# Binder mutations against a DUF6794 domain-containing protein

The target was a DUF6794 domain-containing protein from Bacteroidota, possibly a single domain of it. The binder was a 63-residue miniprotein whose two helices both faced the target. Every structure and every outcome below was computed by a prediction model; none was measured in the laboratory.

Target sequence: MKLSHYITTAFLISAIPVLCISQEEDPYQKKYEYRIRQQVLYGVYIPKDVTEALVQLNKLTDEESKAKLKTMSEKDVVDKLFFSFGRWMTYNWSFYEGSRLSVNLRSMGIYDPDDMARFLMIVFHRSLNKKPLEIKELLKGFHGKEKNAKAERRKKGTVIYEEKRQREKPPEGGNGN

Starting binder sequence: NEKEEMKERLKKLLKFMLEELEKLKEKIKKNDDDGDDDKFVLEFMKGMIKSMKRQLEMLEKMQ

This is the structural model for those sequences.
């Protein structure tokens, strides 16, 4: 490998330090990279994947609550408990800021932090009822939701995109990556 | 510093959950048709709030 070819472009790209600065000195990216590697954030154990998340939900939910959850439909569990149970998950496991669990869920194609909570609520409810989890079929629904949201942004252009961002909750405890 | 962030996040979540709890109490008081499910959701929220309050007390004690 010849060093002289590398030097020839260095003069035109005095922005090389800028690229390095943006990669290594972005405090948001550094915090994100740190968070997604931690087993514990803010004193809370962060499950590494869906299996561990279900273990934690079983530990945190008493037997009386589990018994009542079993009697509810999947739709009712999600619709009626999202603003308590679901919202608690998004904060407890840092779905907005990023955590190792949110990375695992993103690798499965779930990018909306609220949908991460909805997904886990559905899977937890199915596990309580000893039903097949059918994760691949469930993920197809969430993948379709993301596809439609992307298509809507393309149709409506920048103005609608800006209005949508203004209407989103401030990420006080969350980060929409 | 991380302990203080954890307390602050927990306080914000508690405030939110308490506000939702009060909305649900008002819904049940009006005798809305969702009765049994809403009463379960209410008790479930109370349990979560109690647990979070205990966690906050422990964090404040650990100063």
């Amino acid at each position: 490998m010849k060093l002289s070819h590398y030097i020839t472009t260095a003069f035109l790209i005095s922005a090389i330090p800028v690229l390095c600065i943006s990669q290594e000195e972005d405090p948001y990216q550094k915090k994100y990279e740190y968070r997604i590697r931690q087993q514990v954030l803010y004193g809370v154990y962060i499950p590494k994947d869906v299996t561990e998340a279900l273990v934690q939900l079983n530990k945190l939910t008493d037997e009386e609550s589990k018994a009542k959850l079993k009697t509810m439909s999947e739709k009712d569990v999600v619709d009626k408990l999202f603003f308590s149970f679901g919202r608690w998950m998004t904060y407890n496991w840092s779905f907005y800021e990023g955590s190792r669990l949110s990375v695992n869920l993103r690798s499965m194609g779930i990018y909306d932090p609220d949908d991460m909570a909805r997904f886990l609520m559905i899977v937890f409810h199915r596990s309580l009822n000893k039903k097949p989890l059918e994760i691949k079929e469930l993920l197809k629904g969430f993948h379709g939701k993301e596809k439609n949201a992307k298509a809507e942004r393309r149709k409506k252009g920048t103005v609608i995109y800006e209005e949508k961002r203004q209407r989103e909750k401030p990420p006080e405890g969350g980060n929409g990556n | 510093n991380e302990k203080e962030e954890m307390k602050e996040r927990l306080k914000k979540l508690l405030k939110f959950m308490l506000e939702e709890l009060e909305k649900l109490k008002e819904k049940i008081k009006k005798n809305d048709d969702d009765g049994d499910d809403d009463k379960f959701v209410l008790e479930f929220m109370k349990g979560m709030i109690k647990s979070m309050k205990r966690q906050l007390e422990m964090l404040e004690k650990m100063q």

In the starting model, the binder's first helix ran along an aromatic and charged stretch of the target. Binder residues E2, M6 and R9 lay against target Y42, and R9 also formed a salt bridge with target E97. Further along, L13 rested on target R87 and Y91, F16 on F83, and M17 on S84.

The second helix covered a more greasy surface. Binder F40 sat among target S65, K68, L69 and M72, while F44 contacted S65, L81 and F85. V41 lay against K80 and L81, M45 against S84, M48 against S84, F85 and W88, and M52 against W88. At the start of this helix, D37 paired with the target lysines K68 and K80, although target D76 placed a like charge nearby.

Each round tested its mutations on the reference, meaning the best design so far.

## F to L at position 40 and V to R at position 41

F to L at position 40 with V to R at position 41 — predicted call: worse. The reference was kept. F40 had filled a patch formed by target S65, K68, L69 and M72, and V41 had touched K80 and L81. The new side chains could not be placed reliably, so their contacts are unknown. One possible reason is that R41 brought a positive charge towards target K80, but the round did not separate the two mutations.

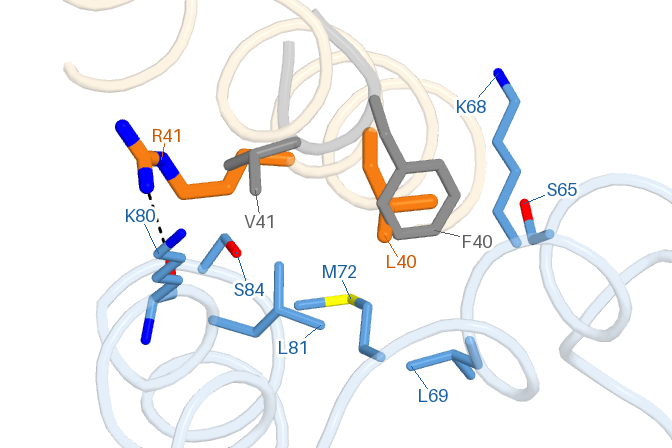
F40L and V41R near target S65, K68, L69, M72, K80, L81 and S84, with the old side chains gray, the new ones orange and the target's residues blue. Only one of the repeated predictions is pictured each time, with dashes for its possible hydrogen bonds; the description keeps to bonds found in a majority of the models.

## R to F at position 9 and M to I at position 45

With R to F at position 9 and M to I at position 45 in place, the binder was predicted to hold the target more loosely, and the reference stayed as it was. R9 had contacted target Y42 and bridged to E97; M45 had touched S84. The model gave no dependable placement for either replacement. Phenylalanine cannot form a salt bridge with E97, which may have contributed, but the share due to each mutation is unknown.

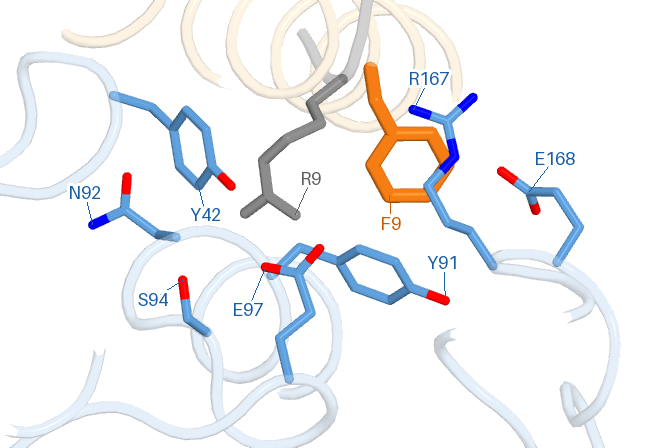
R9F near target Y42, Y91, S94 and E97.

## E to K at position 43

Following E to K at position 43, predicted binding to the target was essentially unaltered, and the mutation was not carried forward. E43 had made no lasting contact with the target. K43 gained a salt bridge with target D62 and a hydrogen bond to S65, while binder E2 lost its contact with Y42. The new charge pairing perhaps added little because it lay outside the main contact surface.

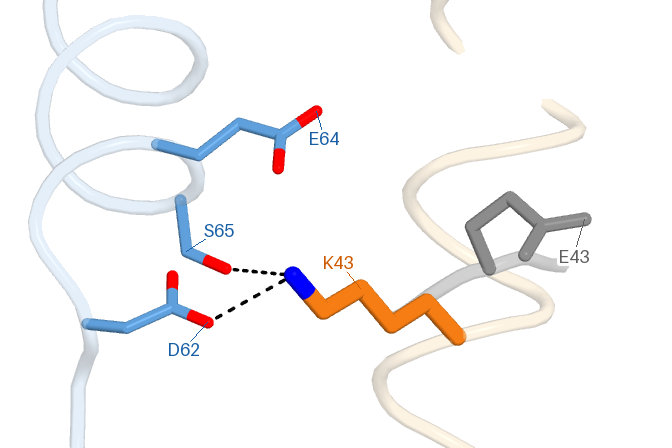
E43K near target D62, E64 and S65.

## L to N at position 13 and E to V at position 20

For the variant with L to N at position 13 and E to V at position 20, predicted affinity stayed about level with the reference, which was retained. L13 had rested on target R87 and Y91. N13 still lay against Y91 and exchanged its packing on R87 for a hydrogen bond. E20 had only grazed F83, and V20 made no lasting contact. The polar asparagine may have been tolerated because it stayed engaged with both residues, though the paired mutation leaves this uncertain.

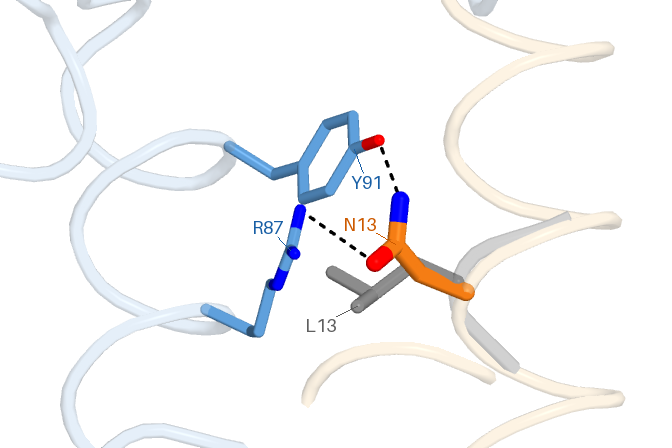
L13N near target R87 and Y91, with the old binder laid onto the new pose.

## M to L at position 48

When introduced into this binder, M to L at position 48 was predicted to improve binding, and the variant became the new reference. M48 had contacted target S84, F85 and W88; L48 kept S84 and W88 but not F85. Elsewhere, F40 gained a contact with L81. The contact changes were small and mixed, and they do not clearly explain the gain.

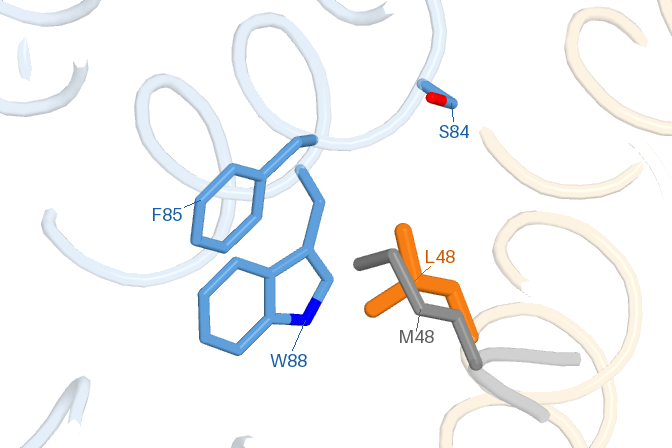
M48L near target S84, F85 and W88.

## F to M at position 44

An aromatic-to-aliphatic change, F to M at position 44, was predicted to weaken binding, so the reference was unchanged. F44 had contacted target S65, L81 and F85. M44 kept L81 and F85 but lost S65. On the first helix, R9 gained Y42, while E2 lost a salt bridge with R35 and M6 lost Y91. The missing aromatic ring was a plausible cause, since methionine cannot stack against F85 as phenylalanine can.

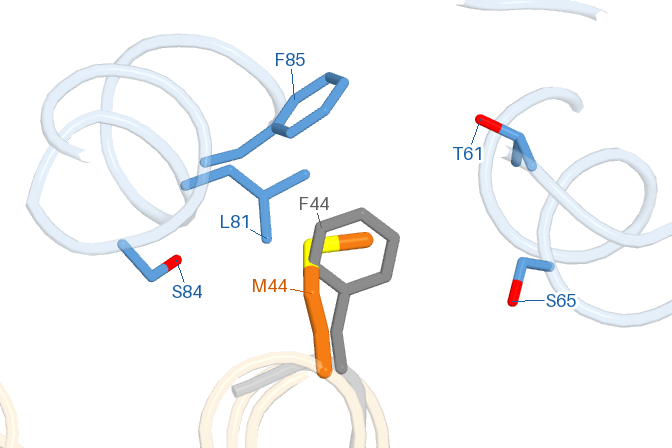
F44M near target T61, S65, L81, S84 and F85.

## R to K at position 9

R to K at position 9 — predicted call: better, by a large margin. This variant became the reference. K9 kept what R9 had: packing on target Y91 and E97, and the salt bridge with E97. Around it, the backbone of M6 gained a hydrogen bond to Y91, M17 reached W88 and M58 reached G43, while F40 lost L81. The preserved positive charge suits E97, but it does not explain why lysine surpassed arginine; the surrounding gains may have helped.

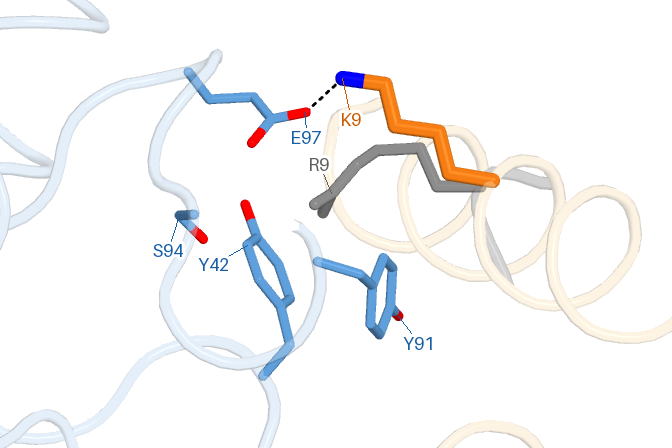
R9K near target Y42, Y91, S94 and E97.

## M to F at position 62

With M to F at position 62 in place, the binder was predicted to hold the target far more loosely, and the reference stood. Neither M62 nor F62 made a lasting contact with the target in this comparison. The losses were elsewhere: the M6 backbone hydrogen bond to Y91, M17 against W88 and L48 against F85. The bulkier ring may have disturbed the binder's packing indirectly, but the contacts do not show how.

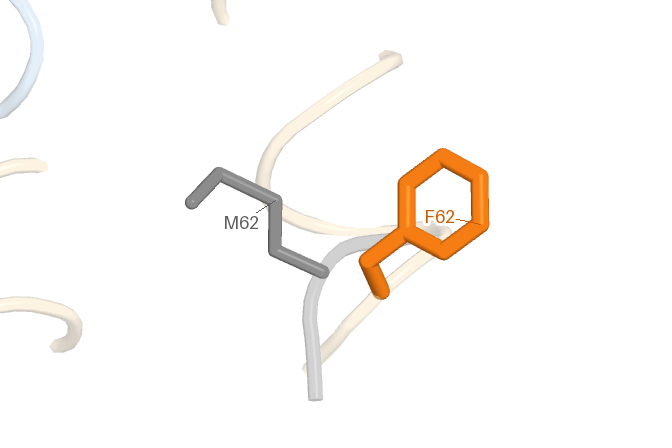
M62F, with the old binder laid onto the new pose and no target residue close enough to be drawn.

## L to M at position 13

Following L to M at position 13, predicted binding was greatly reduced, and the mutation was dropped. L13 had rested on target R87 and Y91, whereas M13 only brushed R87. M6 lost both its packing on Y91 and its backbone hydrogen bond there, and K9 also came away from Y91. F40 gained L81. Methionine's more flexible side chain perhaps failed to hold the position that leucine had filled.

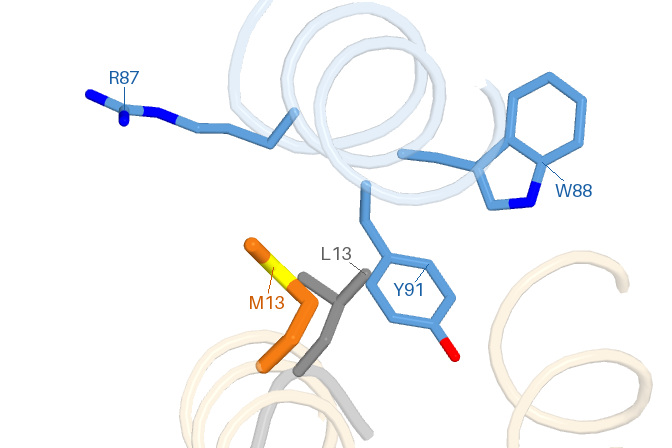
L13M near target R87, W88 and Y91.

## L to V at position 10

For the L to V variant at position 10, predicted affinity fell far below that of the reference, which remained in place. L10 had lain against target Y91; V10 made no lasting contact. K9 also lost Y91, the M6 backbone lost its hydrogen bond to the same tyrosine, and M58 lost G43. Valine is shorter than leucine, so it probably could not reach the aromatic surface.

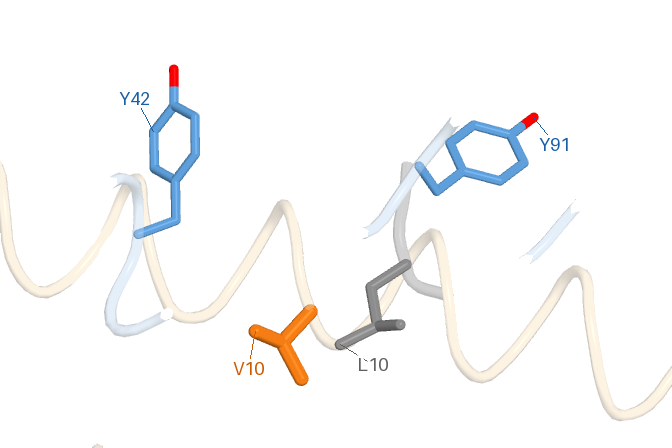
L10V near target Y42 and Y91.

## F to D at position 40

When introduced into this binder, F to D at position 40 was predicted to have no clear effect on binding, and the reference was kept. F40 had covered S65, K68, L69 and M72. D40 retained K68 and M72 and gained a hydrogen bond to T71, and the whole binder shifted. D38 gained a salt bridge with K80, but M6 lost its Y91 contacts. The acidic side chain's suitability beside K68 may have offset the lost greasy contacts.

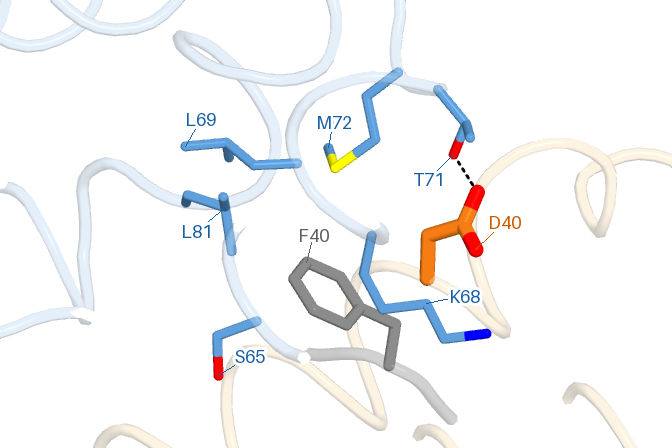
F40D near target S65, K68, L69, T71, M72 and L81.

## G to M at position 47 and S to N at position 51

Two additions of side-chain bulk on the second helix, G to M at position 47 and S to N at position 51, were together predicted to strengthen binding. The double variant became the reference. Neither original residue had made lasting contact. M47 now lay against target L60, and N51 both packed on W88 and hydrogen-bonded to it. Q55 gained V44 and a hydrogen bond to N92, while M17 lost W88. The larger side chains likely helped by reaching uncovered surface, but their contributions were not separated.

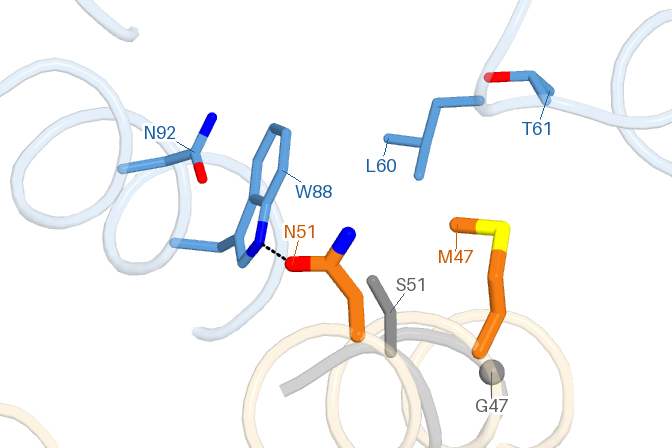
S51N and G47M near target L60, T61, W88 and N92.

## E to K at position 43 in the updated binder

E to K at position 43 — predicted call: no real difference from the updated reference, which was retained. E43 again had no lasting contact, and K43 formed salt bridges with target D62 and E64. The opposite charges matched, yet this pairing at the edge apparently added little to the predicted affinity.

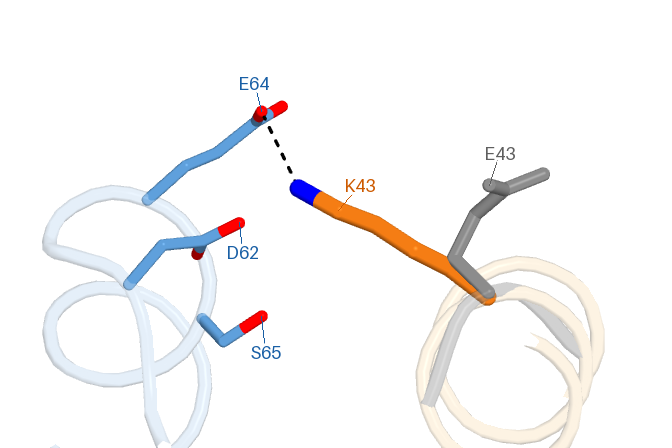
E43K in the updated binder, near target D62, E64 and S65.

## L to M at position 13 in the updated binder

With L to M at position 13 tested again, the binder was predicted to hold the target far more loosely, and the mutation was not kept. L13 had rested on R87 and Y91; M13 barely met either. M6 lost E97 and its backbone hydrogen bond to Y91, and K9 lost Y91. As before, methionine seemed unable to replace leucine's compact greasy contact.

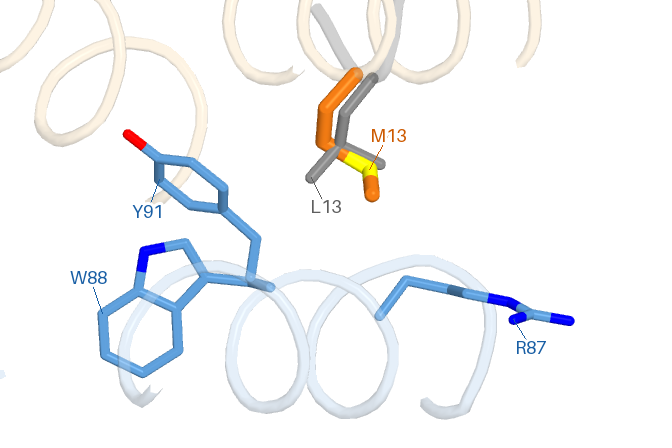
L13M in the updated binder, near target R87, W88 and Y91.

## M to E at position 6

Following M to E at position 6, predicted binding was greatly reduced, and the reference was unchanged. M6 had packed on target Y42, Y91 and E97, with its backbone hydrogen-bonded to Y91. E6 kept Y42 and gained a salt bridge with R35 but lost the rest. L13 also lost R87, and Q55 lost its hydrogen bond to N92. A negative charge was probably unwelcome near E97, and the new salt bridge did not compensate.

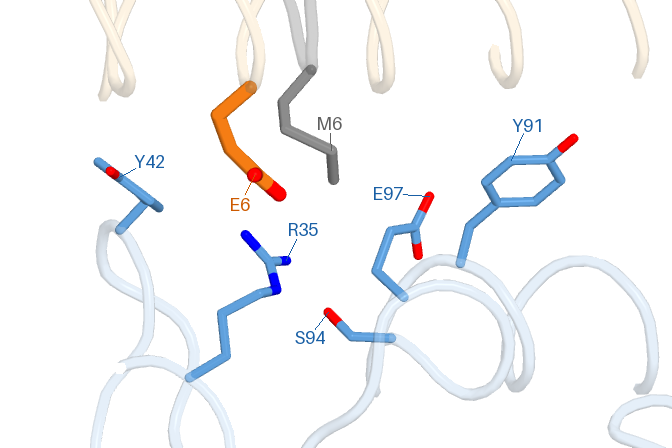
M6E near target R35, Y42, Y91, S94 and E97.

## G to D at position 35 and E to K at position 43

For the variant with G to D at position 35 and E to K at position 43, predicted affinity stayed about level with the reference, which was kept. Position 35 made no lasting contact before or after. K43 again bridged to target D62 and E64. Both changes probably lay too far from the core contacts to matter much.

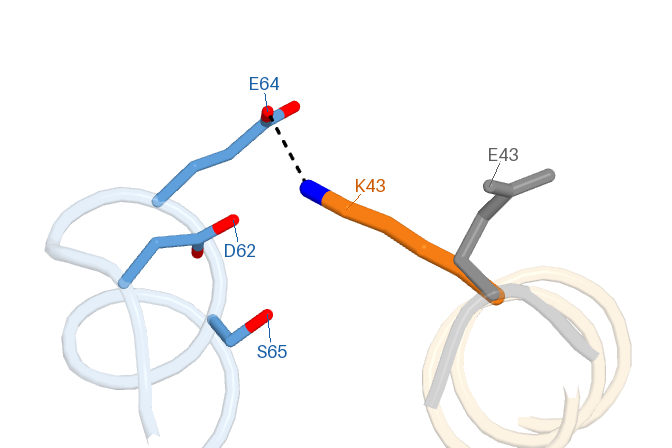
E43K, from the variant also carrying G35D, near target D62, E64 and S65.

## M to E at position 6 and F to Y at position 16

When introduced together, M to E at position 6 and F to Y at position 16 were predicted to impair binding severely, and neither was adopted. E6 kept Y42 and Y91, with a hydrogen bond to Y91, but lost E97. Y16 only grazed F83, which F16 had packed against. E2 lost its salt bridge with R35, and K9 lost Y91. Charge near E97 again offers a possible reason, while the effect of F16Y alone remains unknown.

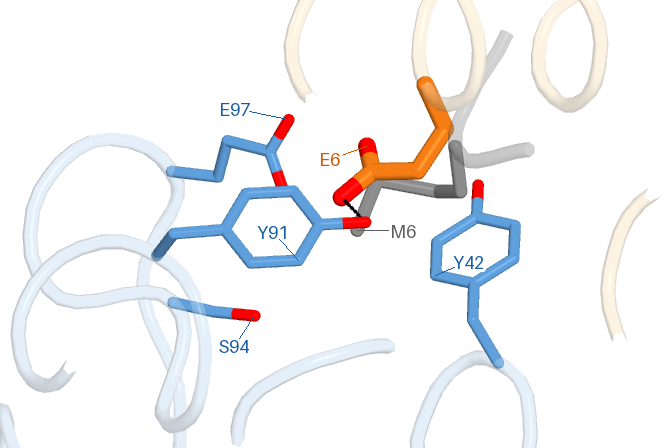
M6E, from the variant also carrying F16Y, near target Y42, Y91, S94 and E97.

## The final binder

The best design overall was the variant that introduced M47 and N51, which also carried K9 and L48. It was predicted to bind far better than the starting design, with a confidently modelled interface.

Final binder sequence: NEKEEMKEKLKKLLKFMLEELEKLKEKIKKNDDDGDDDKFVLEFMKMLIKNMKRQLEMLEKMQ

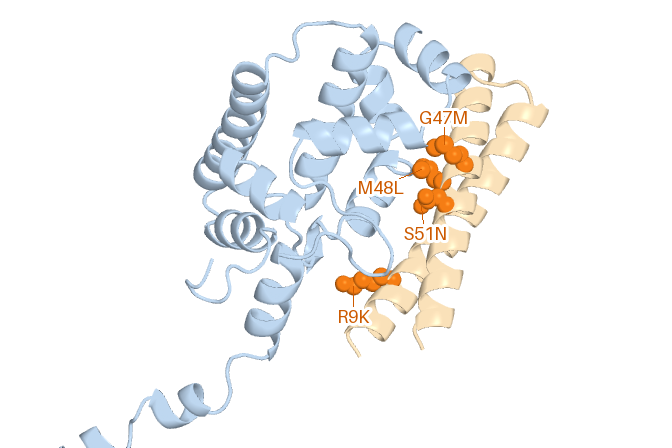
The whole final complex, with the target pale blue, the binder pale orange and the side chains that differ from the start as orange spheres.

## What this target wants from a binder

The predictions favored a greasy first helix with one well-placed positive charge. M6, L10 and L13 gathered around target Y91, with M6 also meeting Y42 and L13 meeting R87. Position 6 favored a nonpolar side chain over glutamate, and position 10 favored leucine over the shorter valine. At position 13, leucine was clearly preferred to methionine; asparagine held level only in the starting binder, alongside another mutation. Position 9 needed to face E97, and lysine was predicted to serve better there than arginine.

On the second helix, F44 suited the pocket formed by S65, L81 and F85 better than methionine did, and L48 was favored beside S84 and W88. M47 and N51 extended the contact to L60 and W88, but their benefit was shown only as a pair. Position 40 accepted either phenylalanine or aspartate, so an aromatic ring was not essential there.

The predictions advise against placing a negative charge at position 6 near E97, trimming L10, or adding bulk at position 62. Arginine at position 41, near K80, is also doubtful, though it was tested only alongside F40L. Extra salt bridges from position 43 to D62 and E64 brought no clear predicted gain: matching charges at the edge counted for less than keeping the contacts around Y91.